Side-chain chemistry of a helical minibinder on the β-sheet of a DUF1876 protein

An exposed β-sheet lined with histidines and charged residues is a demanding surface to bind, because water already satisfies its polar groups and a partner must make up for the water it displaces. The site considered here, on a DUF1876 domain-containing protein from Actinomycetes, is such a surface, with a phenylalanine set among mostly polar neighbours. The binder is a helical minibinder of 68 residues. All structures and binding outcomes described here come from computation rather than measurement.

Target sequence: MSTVHTWHVTLNVFDHEDGTAAHAVLTTGDGTVEGHGHARRNPHDLEVPEIGDEVAAARALHDLGVELLKLASRDIAAVQKQDVRLQR

Starting binder sequence: SERPKAMGKAMYKAADLFQDVLEAPGETEDTRRKKAEIRRILEEAMRTFPPPEVDSFGRSILSKLFPQ

Here is the predicted structure of the unmutated complex.
Amino acid sequence: MSTVHTWHVTLNVFDHEDGTAAHAVLTTGDGTVEGHGHARRNPHDLEVPEIGDEVAAARALHDLGVELLKLASRDIAAVQKQDVRLQR
Amino acid sequence: SERPKAMGKAMYKAADLFQDVLEAPGETEDTRRKKAEIRRILEEAMRTFPPPEVDSFGRSILSKLFPQ
């Protein structure tokens, strides 16, 4: 038997002529994890008209992944400390 | 006035400065100055612009730069 856990990520994209900022927010049953990203717009880049939103969003999602791994590492360490205490 | 453009500019500028602070090898006068500028930009934006996403963005960055 298997269990499905569904998590939700919101991406907020703030677009501007000089570039784009993005904010990713992951909501789990236990709390939130966040990531940030941005992309500068090159005024001379004729082959990249509105790709900045995608780049900024991708960077925010990548940063969110890094933050989620940091949270997992802290949770593992906390469990190991509890296990050591109970083994006395 | 150019309110929608001003919001995007504030968010982009704050994010750009934030990345500079994160990439710096340590705390310097330059990073302290950039943190102060980020705070000024975000607090003004959170006060000025209605979308709740601005408040969320601002609180997130400020909590990472100025923890309790």
């Amino acid at each position: 038997m298997s269990t499905v856990h569904t998590w939700h990520v919101t991406l907020n994209v703030f677009d501007h002529e000089d570039g784009t900022a993005a904010h990713a927010v992951l909501t789990t049953g236990d709390g939130t994890v966040e990531g940030h990203g941005h992309a500068r717009r090159n005024p001379h880049d004729l082959e990249v008209p509105e790709i900045g939103d995608e780049v900024a969003a991708a960077r925010a999602l990548h940063d969110l992944g890094v933050e989620l791994l940091k949270l997992a590492s802290r949770d593992i360490a906390a469990v190991q400390k509890q296990d050591v205490r109970l083994q006395r | 006035s150019e309110r929608p453009k001003a919001m995007g500019k504030a968010m982009y500028k704050a994010a750009d400065l934030f990345q500079d602070v994160l990439e710096a090898p340590g705390e310097t006068e330059d990073t302290r100055r950039k943190k102060a500028e980020i705070r000024r930009i975000l607090e003004e934006a959170m006060r000025t612009f209605p979308p709740p996403e601005v408040d969320s963005f601002g609180r997130s960055i400020l909590s990472k730069l100025f923890p309790q």

The starting binder meets the sheet with helices 1 and 3. On helix 1, Lys9 lies against target His16, Met11 against target Phe14 and Phe18 against target His36, while Tyr12 covers target Asp18, Gly19, Thr20 and Arg40. Binder Ala15, Asp16 and Gln19 gather around target His38. Helix 3 contributes Glu53, Phe57, Ile61, Lys64 and Ser60, which hydrogen-bonds to target Glu34 and His36. Each trial alters the parent, the best design so far, and is compared with it.

Trial 1 puts lysine in place of Ile61 and histidine in place of Lys64, and is predicted to be strongly deleterious. In the parent's helix 3, Ile61 rests on target His36 and Lys64 forms a salt bridge with target Glu67. The variant cannot be placed reliably on the target. Putting a charge at a nonpolar contact may be costly, but the two changes cannot be separated. The parent is kept.

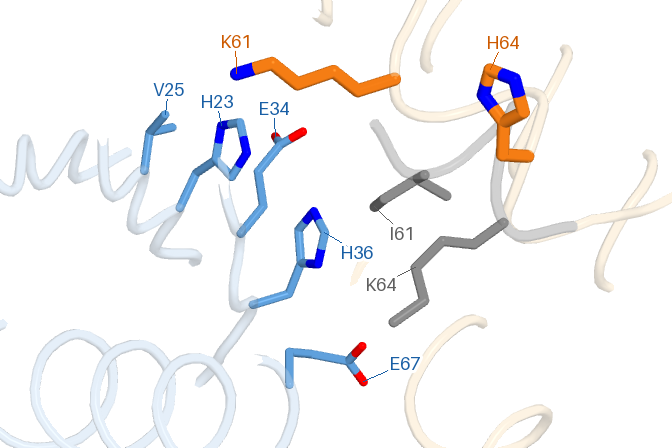
Lysine in place of Ile61 and histidine in place of Lys64, overlaid on the parent's pose, with old side chains gray, new ones orange and target His23, Val25, Glu34, His36 and Glu67 blue. Only one of the repeated predictions is pictured each time, with dashes for its possible hydrogen bonds; the discussion ignores those that don't recur across predictions.

In trial 2, asparagine in place of Ala15, lysine in place of Glu53 and glutamine in place of Ser56 are together computed to be highly unfavorable. Binder Ala15 sits against target His38, binder Glu53 against target Asn12 and Phe14, and binder Ser56 grazes target His23, Val25 and Glu34. No dependable complex emerges, perhaps because larger side chains hold the helices off the sheet, and the changes are dropped.

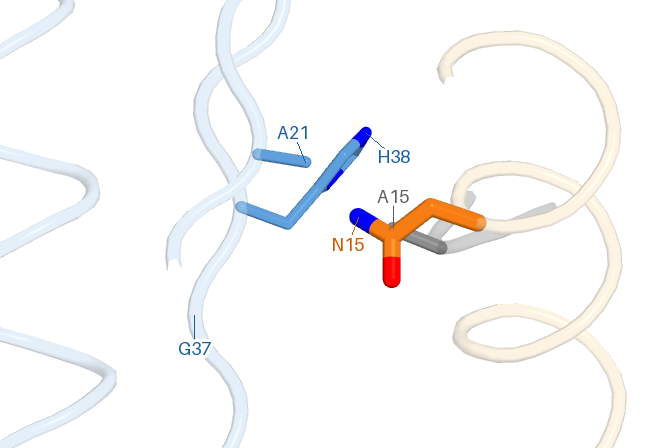
Asparagine in place of Ala15, with target Ala21, Gly37 and His38.

Trial 3 combines leucine in place of Lys9, alanine in place of Glu53 and phenylalanine in place of Lys64, a set predicted to be strongly deleterious. Binder Leu9 still meets target His16, and binder Ala53 still meets target Asn12 and Phe14. Binder Phe64 loses the salt bridge to target Glu67 and finds no lasting partner. That loss, or the smaller surface of alanine, may contribute. The parent stands.

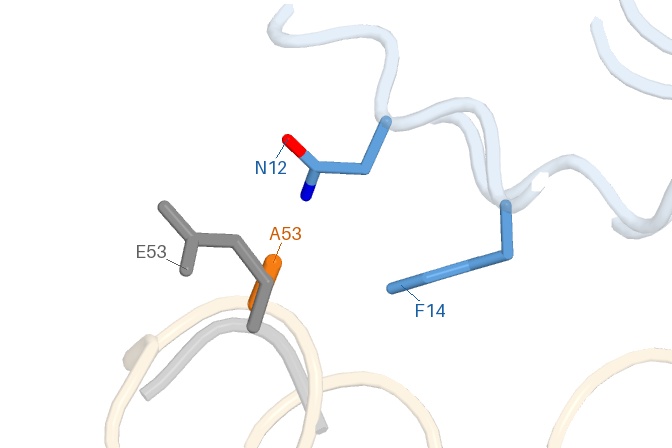
Alanine in place of Glu53, with target Asn12 and Phe14.

With leucine in place of Gln19, lysine in place of Ser56 and histidine in place of Ile61, trial 4 is computed to be highly unfavorable and is set aside. The parent's Gln19 lies on target His38 and its Ile61 on target His36, but the variant's position is too uncertain to assign contacts. A long cation and a polar ring on the contact face of helix 3 may fit the sheet poorly.

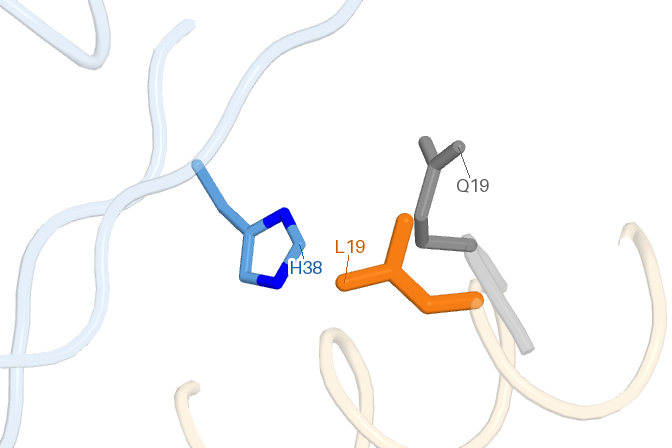
Leucine in place of Gln19, overlaid on the parent's pose, with target His38.

Trial 5 introduces leucine in place of Met11, alanine in place of Tyr12 and glutamate in place of Asp16, and the result is predicted to be deleterious. Binder Leu11 keeps the contact with target Phe14. Binder Ala12 reaches only target Gly19, leaving the rest of the tyrosine's patch. Binder Glu16 retains the salt bridge to target Arg40 and still touches target His38, but no longer hydrogen-bonds to it. Both the ring's breadth and aspartate's shorter reach plausibly matter, and the parent keeps them.

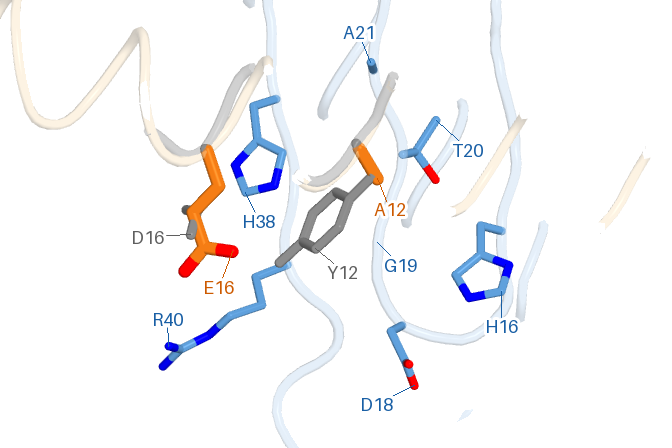
Alanine in place of Tyr12 and glutamate in place of Asp16, with target residues including Asp18, Gly19, Thr20, His38 and Arg40.

Proline in place of Ser56 and methionine in place of Ile61 make up trial 6, which is computed to be strongly unfavorable. The parent's contact between Ile61 and target His36 has no counterpart to examine, since no trustworthy binding mode is found. Proline lacks a backbone amide hydrogen and may distort helix 3, although methionine could share the responsibility. Neither is retained.

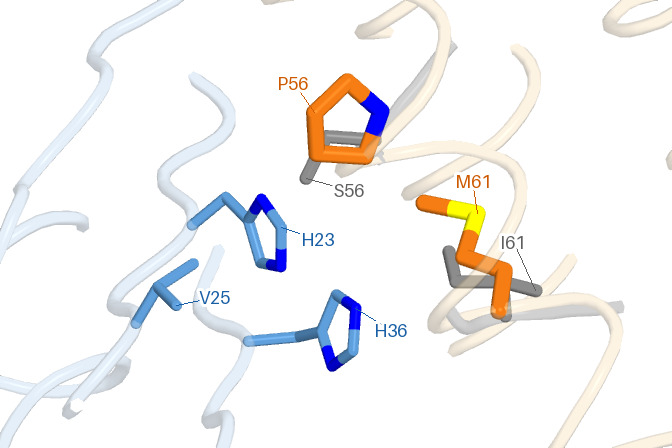
Proline in place of Ser56 and methionine in place of Ile61, with target His23, Val25 and His36.

Trial 7, with asparagine in place of Gly8 and glutamine in place of Pro50, is predicted to be beneficial. On binder helix 1, Gly8 only brushes target Asp15 and His16, whereas Asn8 lies against target Phe14 and Asp15 and hydrogen-bonds to the latter's backbone. A short amide is well suited to exposed peptide groups on a strand. Binder loop position 50 makes no lasting target contact in either form, so asparagine is the likelier cause. Both changes enter the parent.

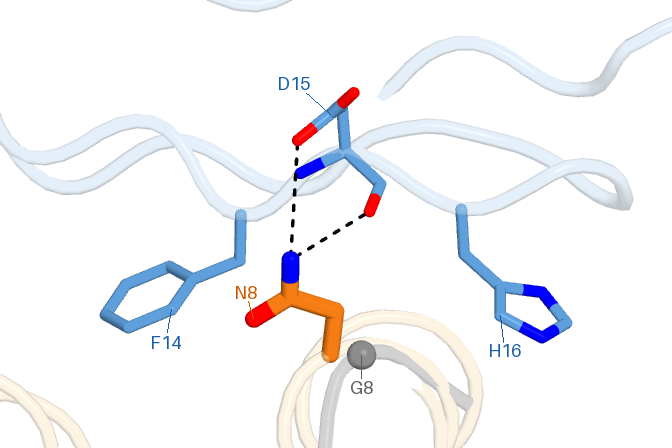
Asparagine in place of Gly8, with target Phe14, Asp15 and His16.

In trial 8, serine in place of Asn8 and isoleucine in place of Ser56 are computed to be highly unfavorable. Binder Ser8 preserves the hydrogen bond to target Asp15 and adds contact with target His16, while binder Ile56 settles on target His23, which serine only grazed. These contacts do not explain the loss, though a bulky β-branched residue may sit awkwardly here. The parent is unchanged.

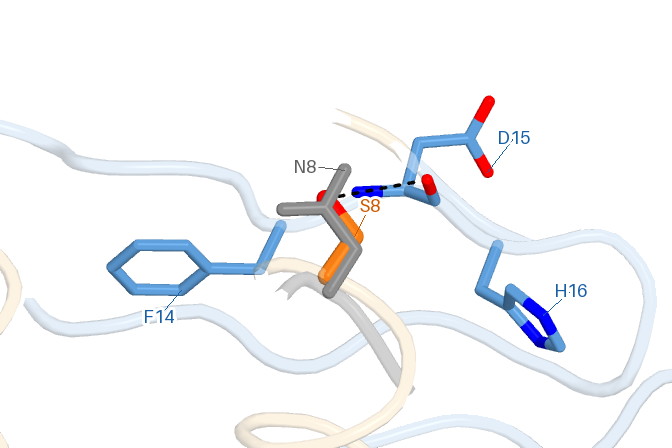
Serine in place of Asn8, with target Phe14, Asp15 and His16.

Trial 9 places threonine in place of Glu44 and methionine in place of Phe57, and is computed to be favorable. Binder Phe57 spans target Phe14, Ala21, His23 and His36, of which methionine keeps Phe14 and His23. Elsewhere, binder Tyr12 gains a hydrogen bond to the backbone of target Asp18. A flexible thioether may let the helices seat better than a rigid ring does. Position 44, on binder helix 2, has no steady target partner but could act indirectly. Both changes are carried forward.

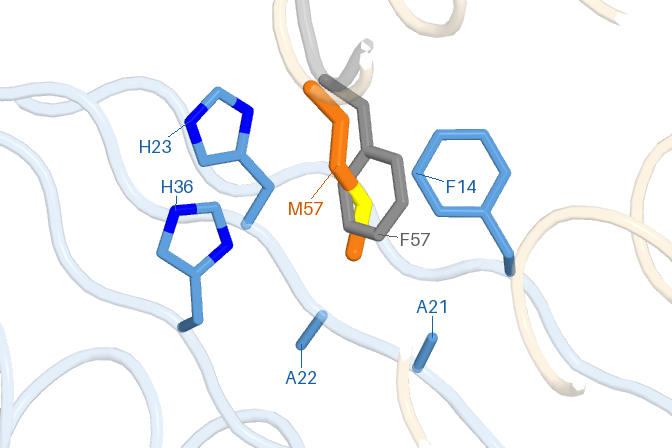
Methionine in place of Phe57, with target Phe14, Ala21, Ala22, His23 and His36.

Asparagine in place of Gln19, alanine in place of Val54 and methionine in place of Lys64 are predicted in trial 10 to be strongly deleterious. The binder moves on the target: its residue 19 leaves target His38 for Trp7, its residue 54 skims target Arg59 instead of Phe14, and its residue 64 leaves target His36 and Glu67 for Leu69. The shift suggests that the original arrangement is less well supported, and the variant is discarded.

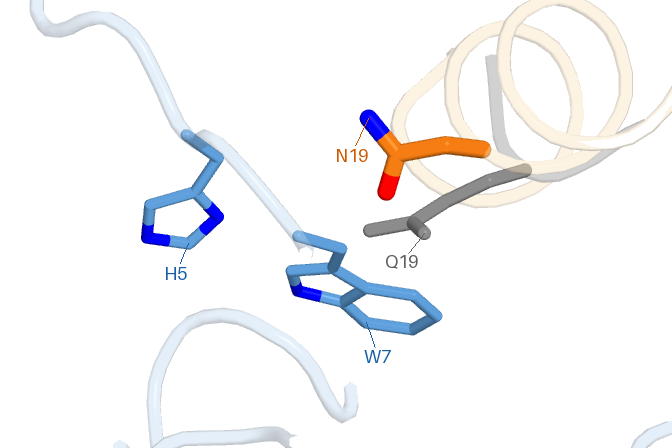
Asparagine in place of Gln19, with the parent overlaid on the new pose beside target His5 and Trp7.

Trial 11 brings glutamate in place of Gln19, glutamate in place of Asp20 and asparagine in place of Gln68, and is predicted to be neutral. Binder position 19 stays on target His38, either acid at binder position 20 pairs with target Arg40, and the binder's terminal residue remains unengaged. The salt bridge from binder Lys64 to target Glu67 disappears without evident net cost, suggesting that it is dispensable. The parent is retained.

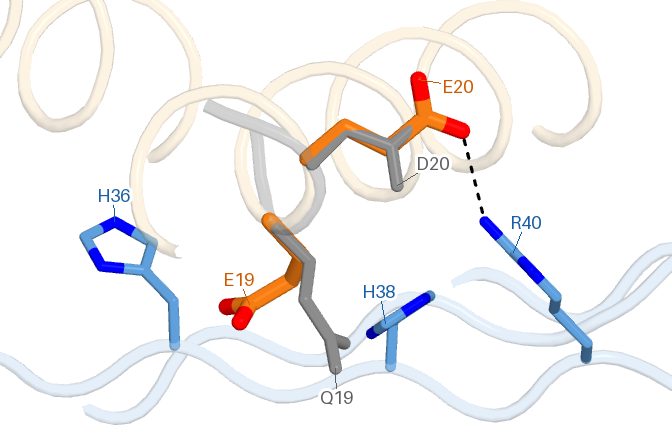
Glutamate in place of both Gln19 and Asp20, with target His36, His38 and Arg40.

For trial 12, serine in place of Asn8 with tyrosine in place of Asp16 is computed to be unfavorable. Binder Ser8 again hydrogen-bonds to the backbone of target Asp15. Binder Tyr16 touches target His38 but gives up both the hydrogen bond to it and the salt bridge to target Arg40, and binder Tyr12 loses its bond to target Asp18. Removing the carboxylate is a plausible cause, though serine may contribute. Neither change is adopted.

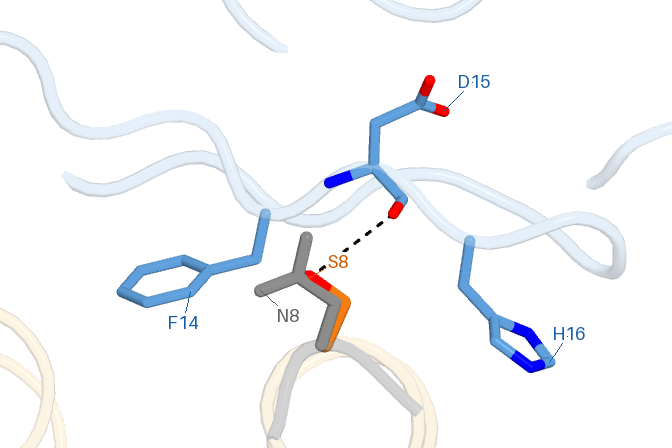
Serine in place of Asn8, beside target Phe14, Asp15 and His16.

Trial 13 has lysine in place of Tyr12, methionine in place of Ser60 and arginine in place of Ile61, and is predicted to be strongly deleterious. These changes remove the ring over target Asp18 to Thr20, the hydroxyl linking target Glu34 and His36, and a nonpolar contact with that histidine. Such combined losses probably explain why no credible complex is obtained. The parent stays.

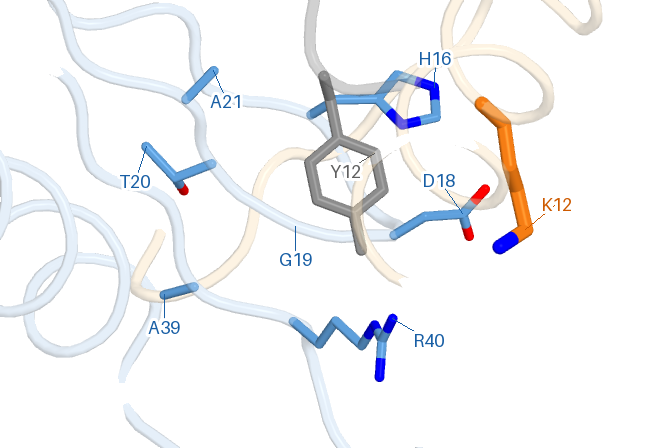
Lysine in place of Tyr12, overlaid on the parent's pose, with target residues including Asp18, Gly19, Thr20 and Arg40.

Glycine in place of Asn8 and threonine in place of Asp55, in trial 14, are computed to be unfavorable and are not kept. Binder Gly8 loses the packing on target Phe14 and the hydrogen bond to target Asp15, leaving only glancing contacts. Binder position 55 has no stable target partner before or after. This mirrors trial 7 and strengthens the case for asparagine, although neither trial changes it alone.

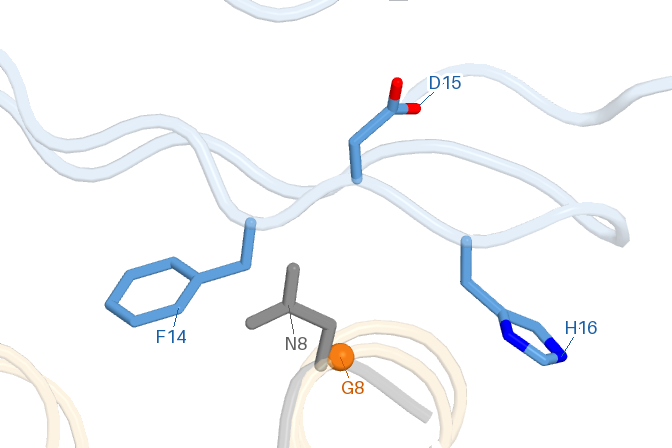
Glycine in place of Asn8, with target Phe14, Asp15 and His16.

Trial 15 pairs arginine in place of Lys9 with alanine in place of Ser56, and the effect is predicted to be neutral. Binder Arg9 lies along target His16 as lysine does, and binder Ala56 lightly touches target His23 and Glu34. One side chain remains long and cationic and the other small, which probably accounts for the tolerance. The parent is not replaced.

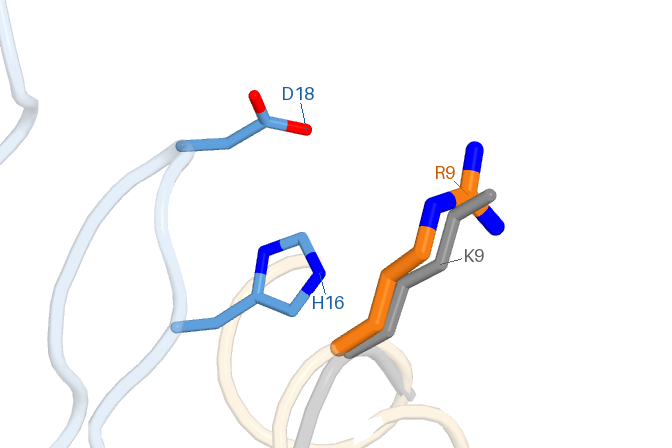
Arginine in place of Lys9, with target His16 and Asp18.

In trial 16, glutamate in place of Lys13, alanine in place of Ile38 and glutamate in place of Pro51 are predicted to be beneficial. These binder positions, in helix 1, helix 2 and a loop respectively, make no persistent target contact in either design, and binder Lys64 loses its salt bridge to target Glu67. The contacts therefore leave the gain unexplained; an effect on the binder's own fold or charge is possible. All three changes are kept.

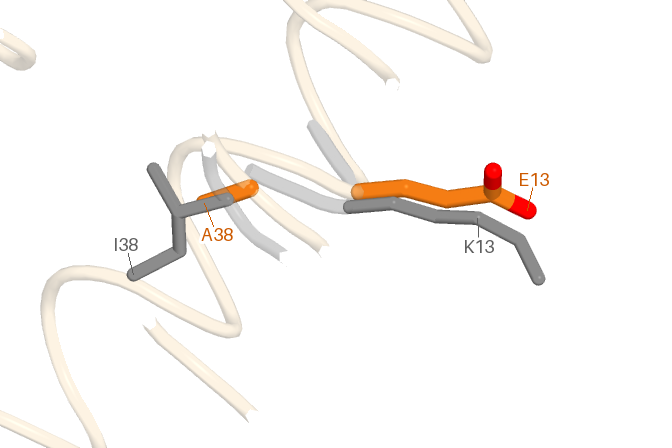
Glutamate in place of Lys13 and alanine in place of Ile38, with no target residue near enough to be drawn.

The design from trial 16 is the best overall and is computed to be far more favorable than the start, with a confidently predicted interface. It carries Asn8 and Gln50 from trial 7, Thr44 and Met57 from trial 9, and Glu13, Ala38 and Glu51 from trial 16.

Final binder sequence: SERPKAMNKAMYEAADLFQDVLEAPGETEDTRRKKAEARRILETAMRTFQEPEVDSMGRSILSKLFPQ

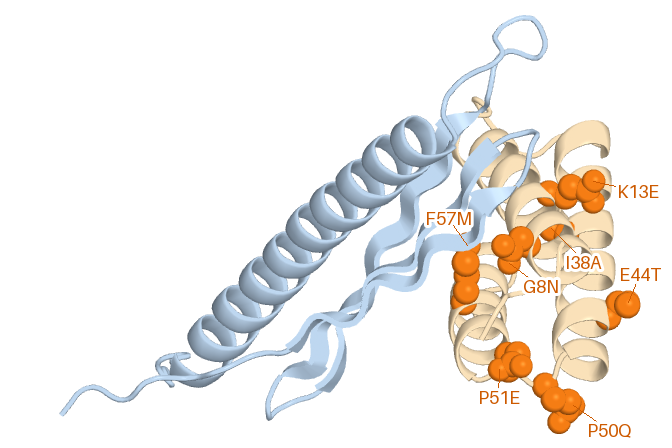
The whole final complex, with the target pale blue, the binder pale orange and side chains that differ from the start as orange spheres.

On binder helix 1, the predictions favor side chains that combine packing with hydrogen bonding: asparagine at position 8 for the backbone of target Asp15, tyrosine at 12 over target Asp18 to Thr20, and aspartate at 16 for target His38 and Arg40. Binder Met11 and Phe18 add nonpolar contact with target Phe14 and His36. There is latitude for lysine or arginine at binder position 9, glutamine or glutamate at 19, and either acid at 20.

On binder helix 3, they favor Glu53 and a flexible Met57 beside target Phe14, a small residue at 56, serine at 60 for target Glu34 and His36, and isoleucine at 61 against that histidine. The salt bridge from binder Lys64 appears optional, although every variant replacing the lysine fares much worse. Because changes always come in groups, the cautions remain inferences, but the predictions weigh against bulk or proline at binder position 56, replacement of Ile61, and loss of the ring at 12 or the short carboxylate at 16.